# Nanobody substitutions at the surface of chemotaxis protein CheX

Target, CheX from Spirochaetia: MKAELVNPFLEAAGLVFRQMLQMELVRGKTTIKKSPAPGYEVAILIGITGEVTGRVVYSMNMDTVRKVVQKLMPDVSPQDLEKEYKDVIGEIGNMITGNALNVFLKNDKDLDVTVPRVVDLRKQKLDMSDGVTLGLNLYSPIGLVEVNISMDEPSQ

Starting nanobody (VHH): QLQLVESGGGLVQPGGSLRLSCAASGFTIYDYLMAWVRQPHGKGLEYIATIYVRFNKTWYSDSVKGRFTISRDNAKNTLYLQMNSLKPEDTAMYYCARLKYGFGELNIDYKGQGTQVTVSS

Here is the predicted structure of the unmutated complex.
């Protein structure tokens, strides 16, 4: 199960960065972790609900976040960027997660993703429960994106 | 109640133009990934144009790139498809769709009832 998540998430992230940001991603190291806890300054938390439950946590530094927003909204003012960035990168995370889970949706699985929660970890602490986690680093011209995927066993 | 209502289809000669409209209600298209898909008679659905409305980011299939333009009017909550240089191959039922997750693959959350486009002499 863990290895089978690498390609869907790599492919989905590549698609979203190419189409939304006109950038290519380079796959970095894949690791197994005890927790999906984010390693960088800004985290995007998305839950998976339904027949399978889990959590996906994206993280990146604030400079990378600003560059994502500027690429999508070239005329954004600094004041508007500070108001908008959470919604913007939350939607990027939502698109990656949804495309990555597409194989499960095609097989009539009843899965959904939660509304993204975006946290600035320079300002707010985040407590996360442990769980077996697949970590995937993705490199872009504007910075690293950490992807942590923690999927639960089916409840029955 | 969510609705997508397509209009603007019809009969047109090869080389002609049509503009399709999709009036959305029950949600704001600004916040969603929206698409035009088509279904030729007896064939499957084909994604032809996609827009993430908030960011005005668009994608087109190779079959329509350069001829079709997806756009929107956020104040009217309406999606458009401008179709130029129409070919007989473009004959299909055209649907407006809201996408659940992402691009390219079939993530249709809601689809309208469609509007027929027929390109024939």
């Amino acid at each position: 199960m863990k290895a089978e998540l690498v390609n869907p998430f790599l492919e989905a992230a590549g698609l979203v960065f190419r189409q939304m940001l006109q950038m290519e991603l380079v796959r970095g190291k894949t690791t197994i972790k005890k927790s999906p806890a984010p390693g960088y300054e800004v985290a995007i938390l998305i839950g998976i609900t339904g027949e399978v439950t889990g959590r996906v946590v994206y993280s990146m530094n604030m400079d990378t976040v600003r560059k994502v927003v500027q690429k999508l909204m070239p005329d954004v003012s600094p004041q508007d960027l500070e108001k908008e960035y959470k919604d913007v990168i939350g939607e990027i995370g939502n698109m990656i997660t949804g495309n990555a889970l597409n194989v499960f949706l095609k097989n009539d699985k009843d899965l959904d993703v939660t509304v993204p929660r975006v946290v600035d970890l320079r300002k707010q602490k985040l407590d996360m429960s442990d769980g077996v986690t697949l970590g995937l680093n993705l490199y872009s011209p504007i910075g690293l994106v950490e992807v942590n995927i923690s999927m639960d066993e089916p409840s029955q | 109640q969510l609705q997508l209502v397509e209009s603007g289809g019809g009969l047109v000669q090869p080389g002609g133009s049509l503009r399709l409209s999709c009036a959305a209600s029950g949600f704001t298209i600004y916040d969603y990934l929206m698409a035009w898909v088509r279904q030729p008679h007896g064939k499957g659905l084909e994604y032809i144009a996609t827009i993430y409305v908030r960011f005005n980011k668009t994608w087109y299939s190779d079959s329509v790139k350069g001829r079709f333009t997806i756009s929107r009017d956020n104040a009217k909550n309406t999606l458009y498809l401008q179709m130029n240089s129409l070919k007989p191959e473009d004959t299909a039922m055209y649907y407006c769709a809201r996408l659940k997750y992402g691009f390219g693959e079939l993530n249709i959350d809601y689809k309208g009832q469609g509007t027929q486009v027929t390109v024939s002499s």

The site is mostly helical. Target residues L15, M20, L72, V88 and M95 offer hydrophobic surface, alongside the acidic E84, E91 and D112 and the amides of Q19, Q22 and N99. The starting binder meets it with Y52, R54, F55, K57 and W59, in and beside CDR2, and with Y101 and F103 in CDR3. Numbering is sequential along each chain and follows no antibody scheme.

All structures and effects on binding described here are computed predictions, not laboratory measurements.

## 1. E105T

Binder E105, in CDR3, has no lasting contact with the target. E105T is predicted to leave the binder about as potent as the starting design.

Threonine finds no steady partner either, although binder Y101 now rests against target N94. The charge at 105 seems to matter little at this stage, and E105 stays.

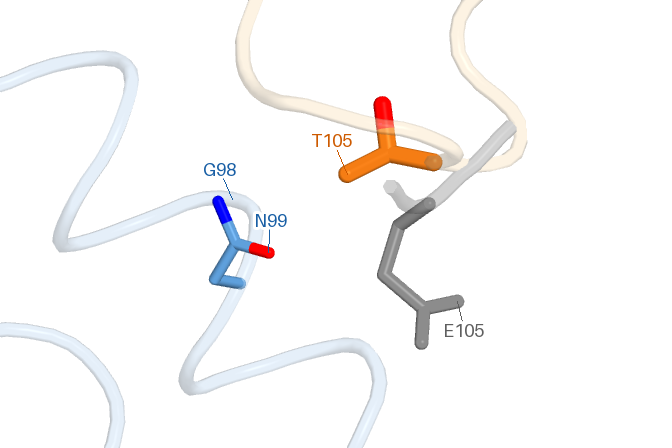
E105T near target G98 and N99, with the old binder overlaid on the new pose; the old side chain is gray, the new one orange and target residues blue. Each close-up shows one of several predicted models, with close polar atoms joined by dashes; the text follows the consensus of the predictions, so the two can differ.

## 2. L106Q

Binder L106 only grazes target N102. Compared with the starting design, L106Q is predicted to roughly preserve affinity.

Glutamine grazes the same residue, suggesting that leucine's hydrophobicity contributes little. Elsewhere, the backbone hydrogen bond to target N99 passes from binder F103 to Y101, binder W59 gains a hydrogen bond to target Q19, and binder K57 stops packing against target M20. The substitution is not kept.

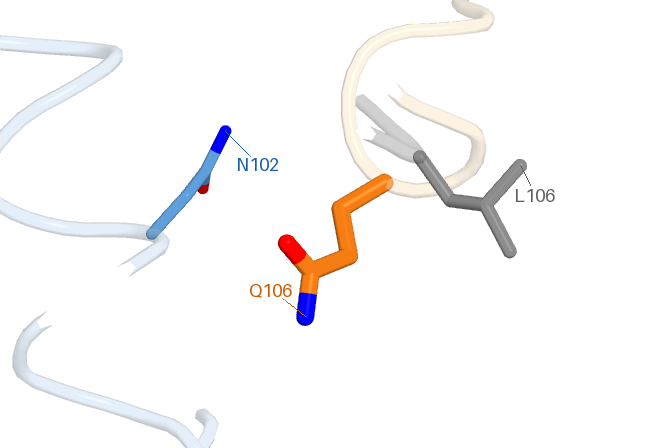
L106Q beside target N102.

## 3. R54S

Binder R54 forms a salt bridge with target E84. Here R54S sharply lowers predicted binding relative to the starting design.

The mutant cannot be placed reliably on the target. Serine lacks both the reach and the charge of arginine, so losing the salt bridge is the likely cause. R54 stays.

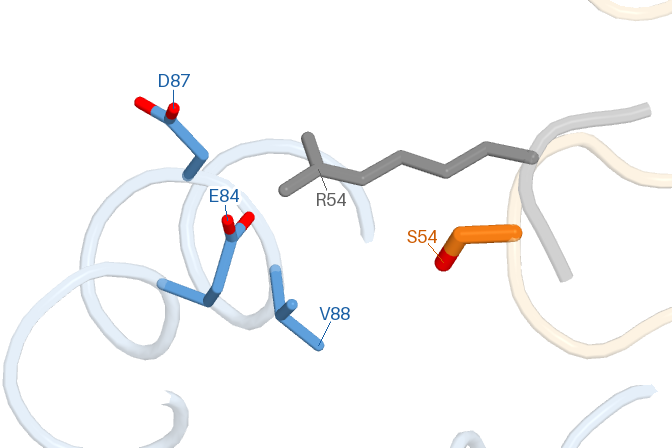
R54S overlaid on the earlier design's pose, with target E84, D87 and V88.

## 4. F103N

Binder F103 lies against target L15, Q19 and M20 and makes a backbone hydrogen bond to target N99. The computed verdict on F103N against the starting design: a large loss.

No dependable pose emerges. A small polar amide probably cannot replace an aromatic ring on this largely hydrophobic patch, and F103 is retained.

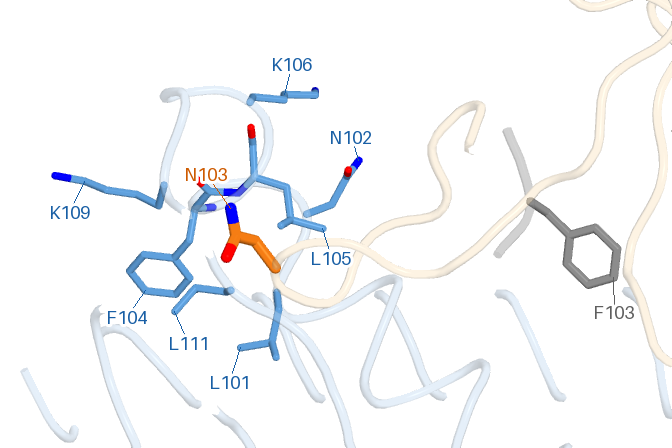
F103N overlaid on the earlier design's pose, with target residues including L101, N102, F104 and L105.

## 5. G104I

Binder G104 has no side chain and no steady target contact. The binder with G104I is a much stronger predicted hit than the starting design.

Isoleucine packs against target L15, plausibly extending the hydrophobic contact begun by binder F103, and it may also stiffen the loop. Binder W59 gains a hydrogen bond to target Q19 and packing against target M20, while binder K57 loses its own packing there. The backbone bond to target N99 moves from binder F103 to Y101. Most of these secondary changes also accompany the neutral L106Q, which points to the isoleucine itself. G104I is carried forward.

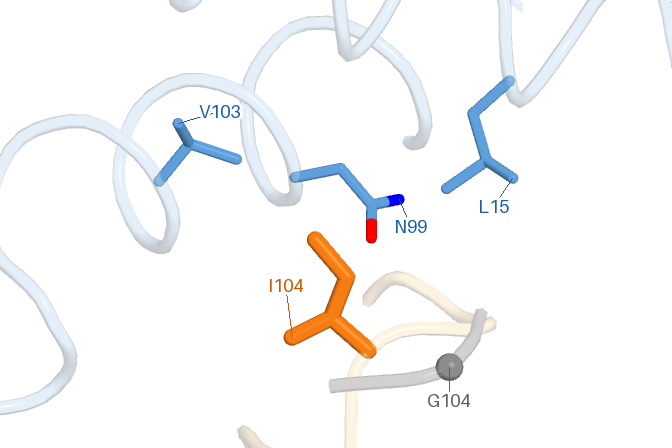
G104I with target L15, N99 and V103.

## 6. V53A

Binder V53 sits between the contact residues Y52 and R54 but has no steady target partner. By prediction, V53A makes the binder more potent than the best design so far.

Alanine has no steady partner either, so the contacts do not explain the gain. A smaller side chain might let CDR2 settle more easily. V53A joins G104I.

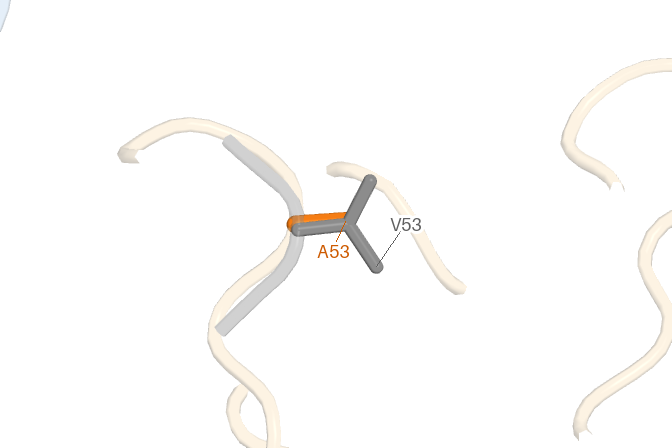
V53A, with no target residue close enough to be drawn.

## 7. E105T

In the design carrying V53A and G104I, binder E105 hydrogen-bonds to target N107. Compared with that design, E105T is predicted to reduce affinity.

Threonine only brushes target N107 and is not kept. The same substitution is neutral in mutant 1, where the glutamate has no steady partner, so a result in one background need not hold in another.

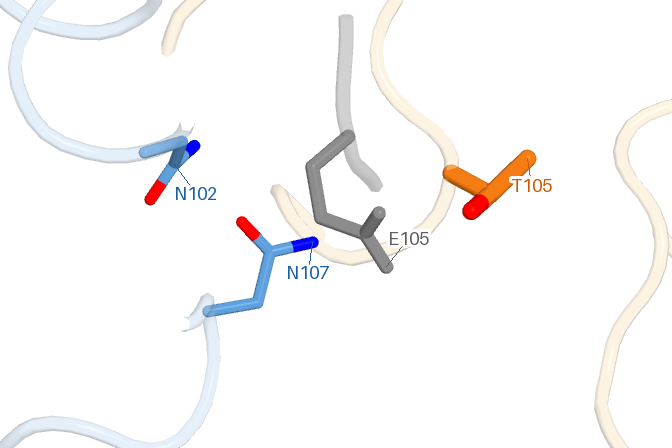
E105T with target N102 and N107.

## 8. E105N

Binder E105, still hydrogen-bonded to target N107, is replaced by asparagine. Here E105N raises predicted binding above that of the best design so far.

Asparagine makes only light contact with target N102. It gives up the hydrogen bond just as threonine does, so that bond alone cannot account for both results. Asparagine may suit the loop's backbone better than β-branched threonine, but the contacts leave this open. E105N is carried forward with V53A and G104I.

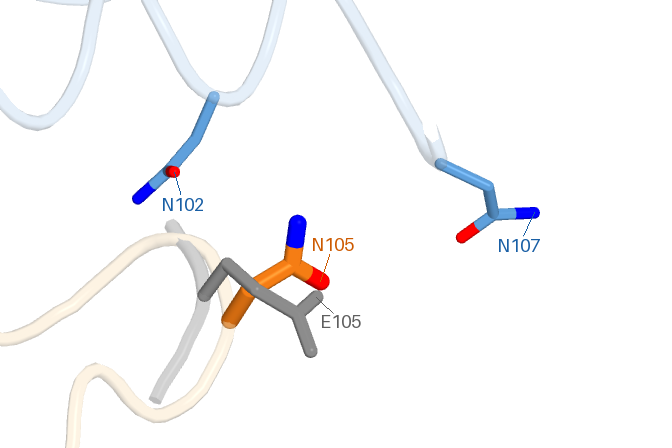
E105N with target N102 and N107.

## 9. Y52D

Binder Y52 packs against target M20, E91 and M95 and hydrogen-bonds to E91. The computed verdict on Y52D against the best design so far: a heavy loss.

The mutant has no trustworthy pose. Aspartate removes the ring that covers the methionines and would put a negative charge near target E91, and both changes probably hurt. Y52 stays.

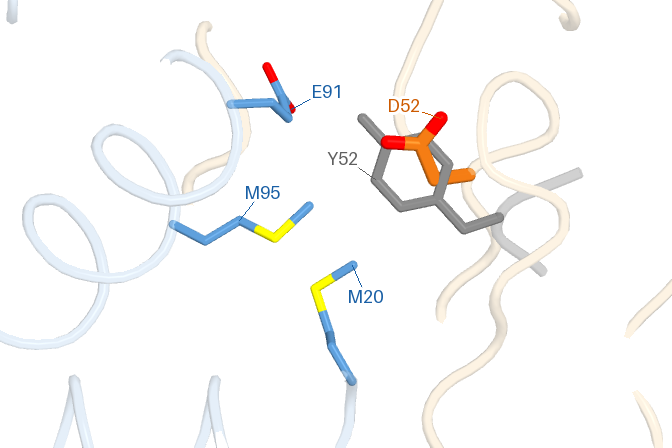
Y52D with target M20, E91 and M95.

## 10. K100N

In the best design so far, binder K100 forms a salt bridge with target D112. The binder with K100N is a far weaker predicted hit.

Its placement on the target is uncertain. As with R54S, a shorter, neutral side chain seems unable to replace a long basic one opposite an acidic residue. K100 is retained.

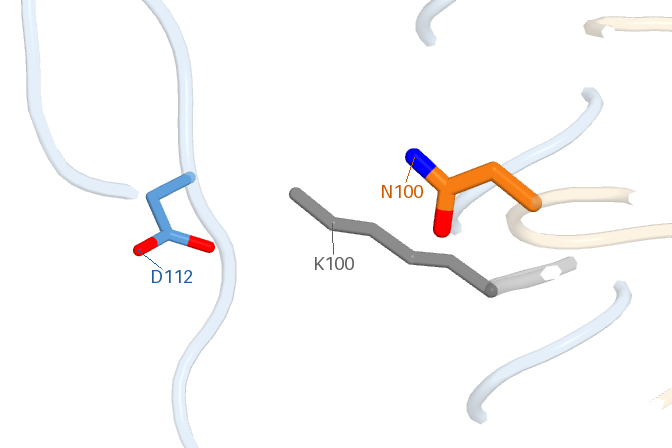
K100N with target D112.

## 11. I104L

Binder I104 now packs against target L15, N99 and V103, with backbone hydrogen bonds to target N99 and N102. I104L is expected to make the binder less potent than the best design so far.

Leucine holds no steady target contact, and binder Y101 loses its packing against target N94. Because the two side chains are isomers, the position of the branch appears to matter beyond hydrophobicity alone. I104 stays.

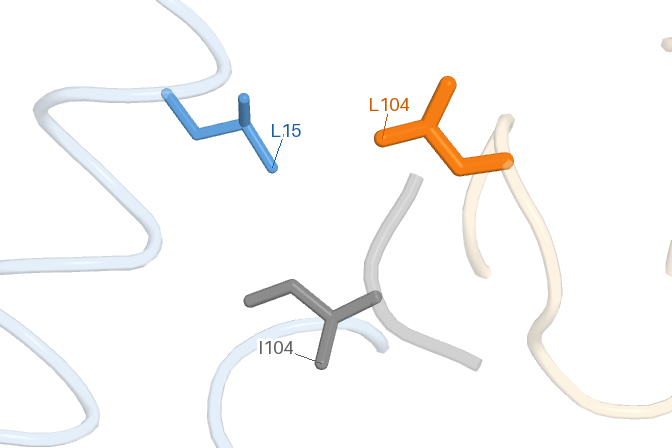
I104L near target L15, with the old binder overlaid on the new pose.

## 12. Y101S

Binder Y101 rests on target N94, G98 and V113, hydrogen-bonds to target D112 and makes a backbone hydrogen bond to target N99. Compared with the best design so far, Y101S is predicted to reduce affinity greatly.

Serine hydrogen-bonds to target N94, and the pose shifts. Binder Y52 comes off target M20, binder F103 comes off target L15, and the salt bridge from binder K100 to target D112 breaks. New packing of binder K57 against target M20 and of binder F103 against target G98 does not compensate. The tyrosine probably helps position the whole binder, and it is retained.

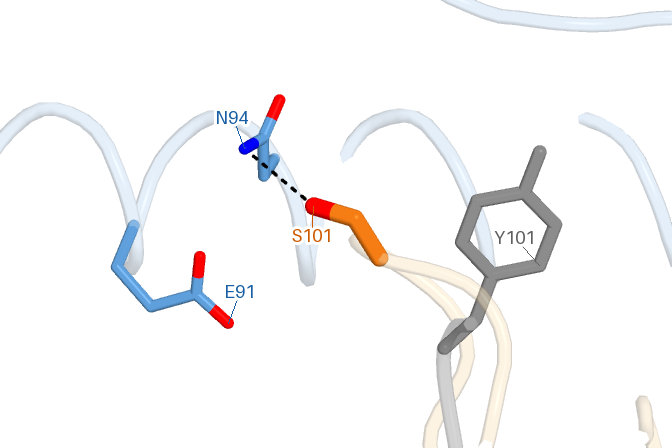
Y101S near target E91 and N94, with the old binder overlaid on the new pose.

## 13. G102Q

Binder G102, between Y101 and F103, just brushes target N99. Here G102Q lowers modelled binding far below that of the best design so far.

Glutamine makes only glancing contact with target M95 and N99, while binder K57 gains packing against target M20. These contacts do not explain so large a loss, though the loop may need glycine's small size or backbone freedom. G102 stays.

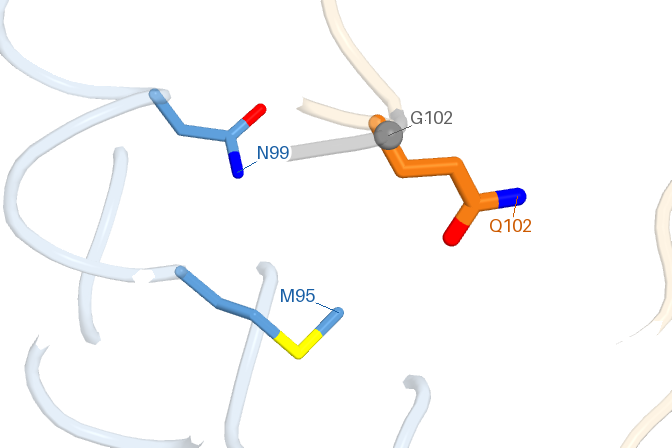
G102Q with target M95 and N99.

## 14. N107T

Binder N107 hydrogen-bonds to target N102. The computed verdict on N107T against the best design so far: a loss.

Threonine keeps that bond, and packing appears between binder K57 and target M20 and between binder N105 and the target's own N107. The contacts give no clear reason for the decline, and show that added contacts need not mean better predicted binding. The substitution is dropped.

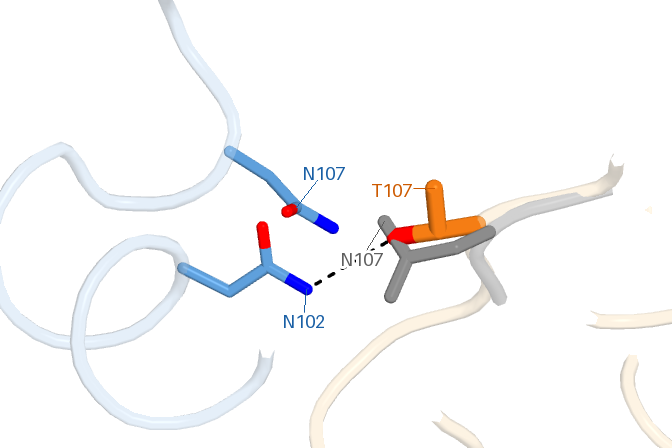
Binder N107T with target N102 and N107.

## 15. I104P

Binder I104 packs against target L15, N99 and V103 and makes backbone hydrogen bonds to target N99 and N102. The binder with I104P is a much weaker predicted hit than the best design so far.

Proline keeps only the packing against target L15. It has no backbone NH to donate and constrains the loop's shape, which may explain the missing hydrogen bonds. Reaching L15 seems insufficient by itself, and I104 stays.

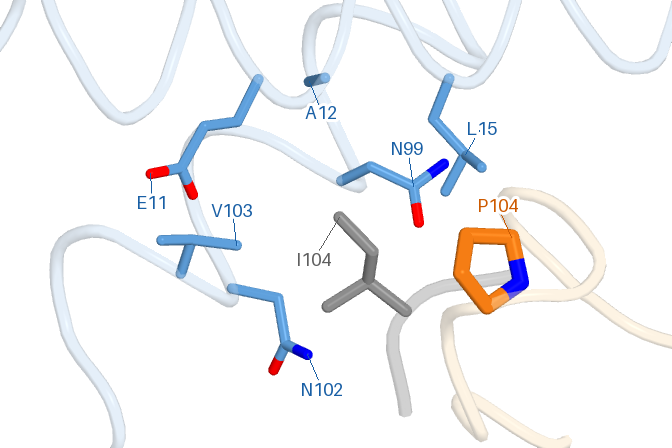
I104P with target E11, A12, L15, N99, N102 and V103.

## 16. D31S

Binder D31, in CDR1, has no persistent target contact. D31S is expected to leave the binder about as potent as the best design so far.

Serine has none either, consistent with a position outside the interface. The substitution is not adopted.

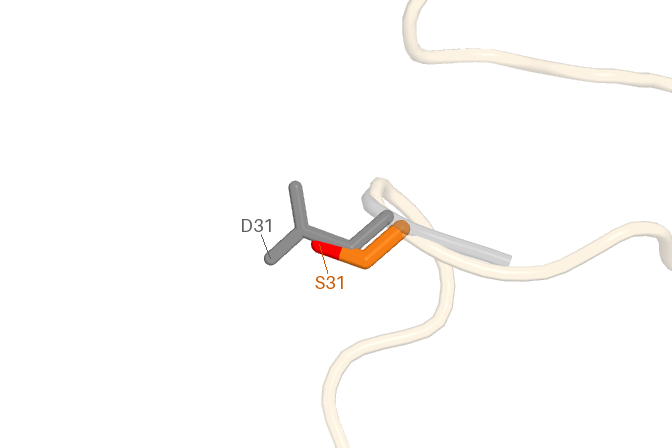
D31S, with no target residue close enough to be drawn.

## 17. W59H

Binder W59 packs against target Q19 and M20 and hydrogen-bonds to Q19. Compared with the best design so far, W59H is predicted to reduce affinity severely.

Histidine keeps the hydrogen bond but loses the packing. Binder Y52 also comes off target M20, while binder K57 settles against it. The broad indole surface therefore seems to supply something the hydrogen bond alone cannot. W59 is retained.

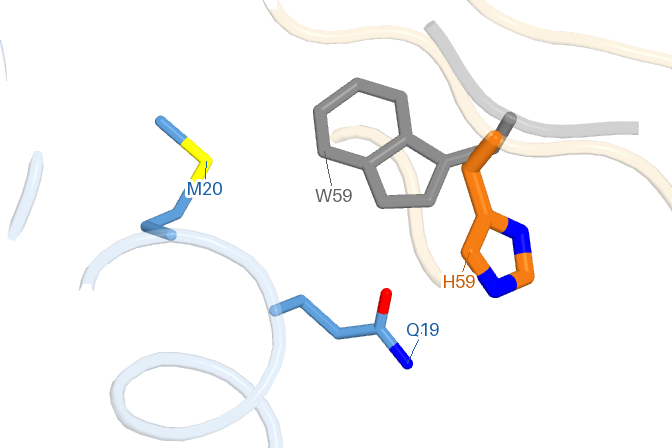
W59H with target Q19 and M20.

## The best design and what CheX wants from a binder

The best design overall carries V53A, G104I and E105N. It is predicted to bind far better than the starting design, and its interface is modelled with confidence.

Final nanobody: QLQLVESGGGLVQPGGSLRLSCAASGFTIYDYLMAWVRQPHGKGLEYIATIYARFNKTWYSDSVKGRFTISRDNAKNTLYLQMNSLKPEDTAMYYCARLKYGFINLNIDYKGQGTQVTVSS

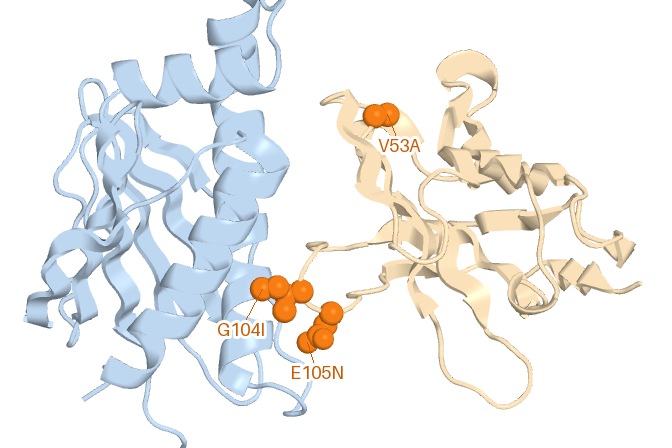
The whole final complex, with the target pale blue, the binder pale orange and the side chains that differ from the start as orange spheres.

The predictions favor large aromatic side chains over the target's hydrophobic surface. Binder Y52, W59 and F103 surround target M20, with F103 also covering target L15, V16, Q19 and M95, while binder Y101 lies across target N94, G98 and V113. Binder F55 packs against target M20, L72, M73 and V88, and binder K57 hydrogen-bonds to target Q22 and the M20 backbone, although no substitution tests either position.

They also favor long basic side chains at binder 54 and 100, opposite target E84 and D112. In CDR3 they prefer glycine at 102 and isoleucine at 104, which combines side-chain packing with backbone hydrogen bonds to the target helix. Alanine at binder 53 and asparagine at binder 105 and 107 are preferred for reasons the contacts do not reveal.

The predictions argue against exchanging the interface aromatics for smaller polar residues, removing either salt bridge, placing an acid opposite target E91, adding bulk at binder 102, or treating leucine or proline as a stand-in for binder I104. Binder positions 31 and 106 tolerate the substitutions tried, with no predicted benefit.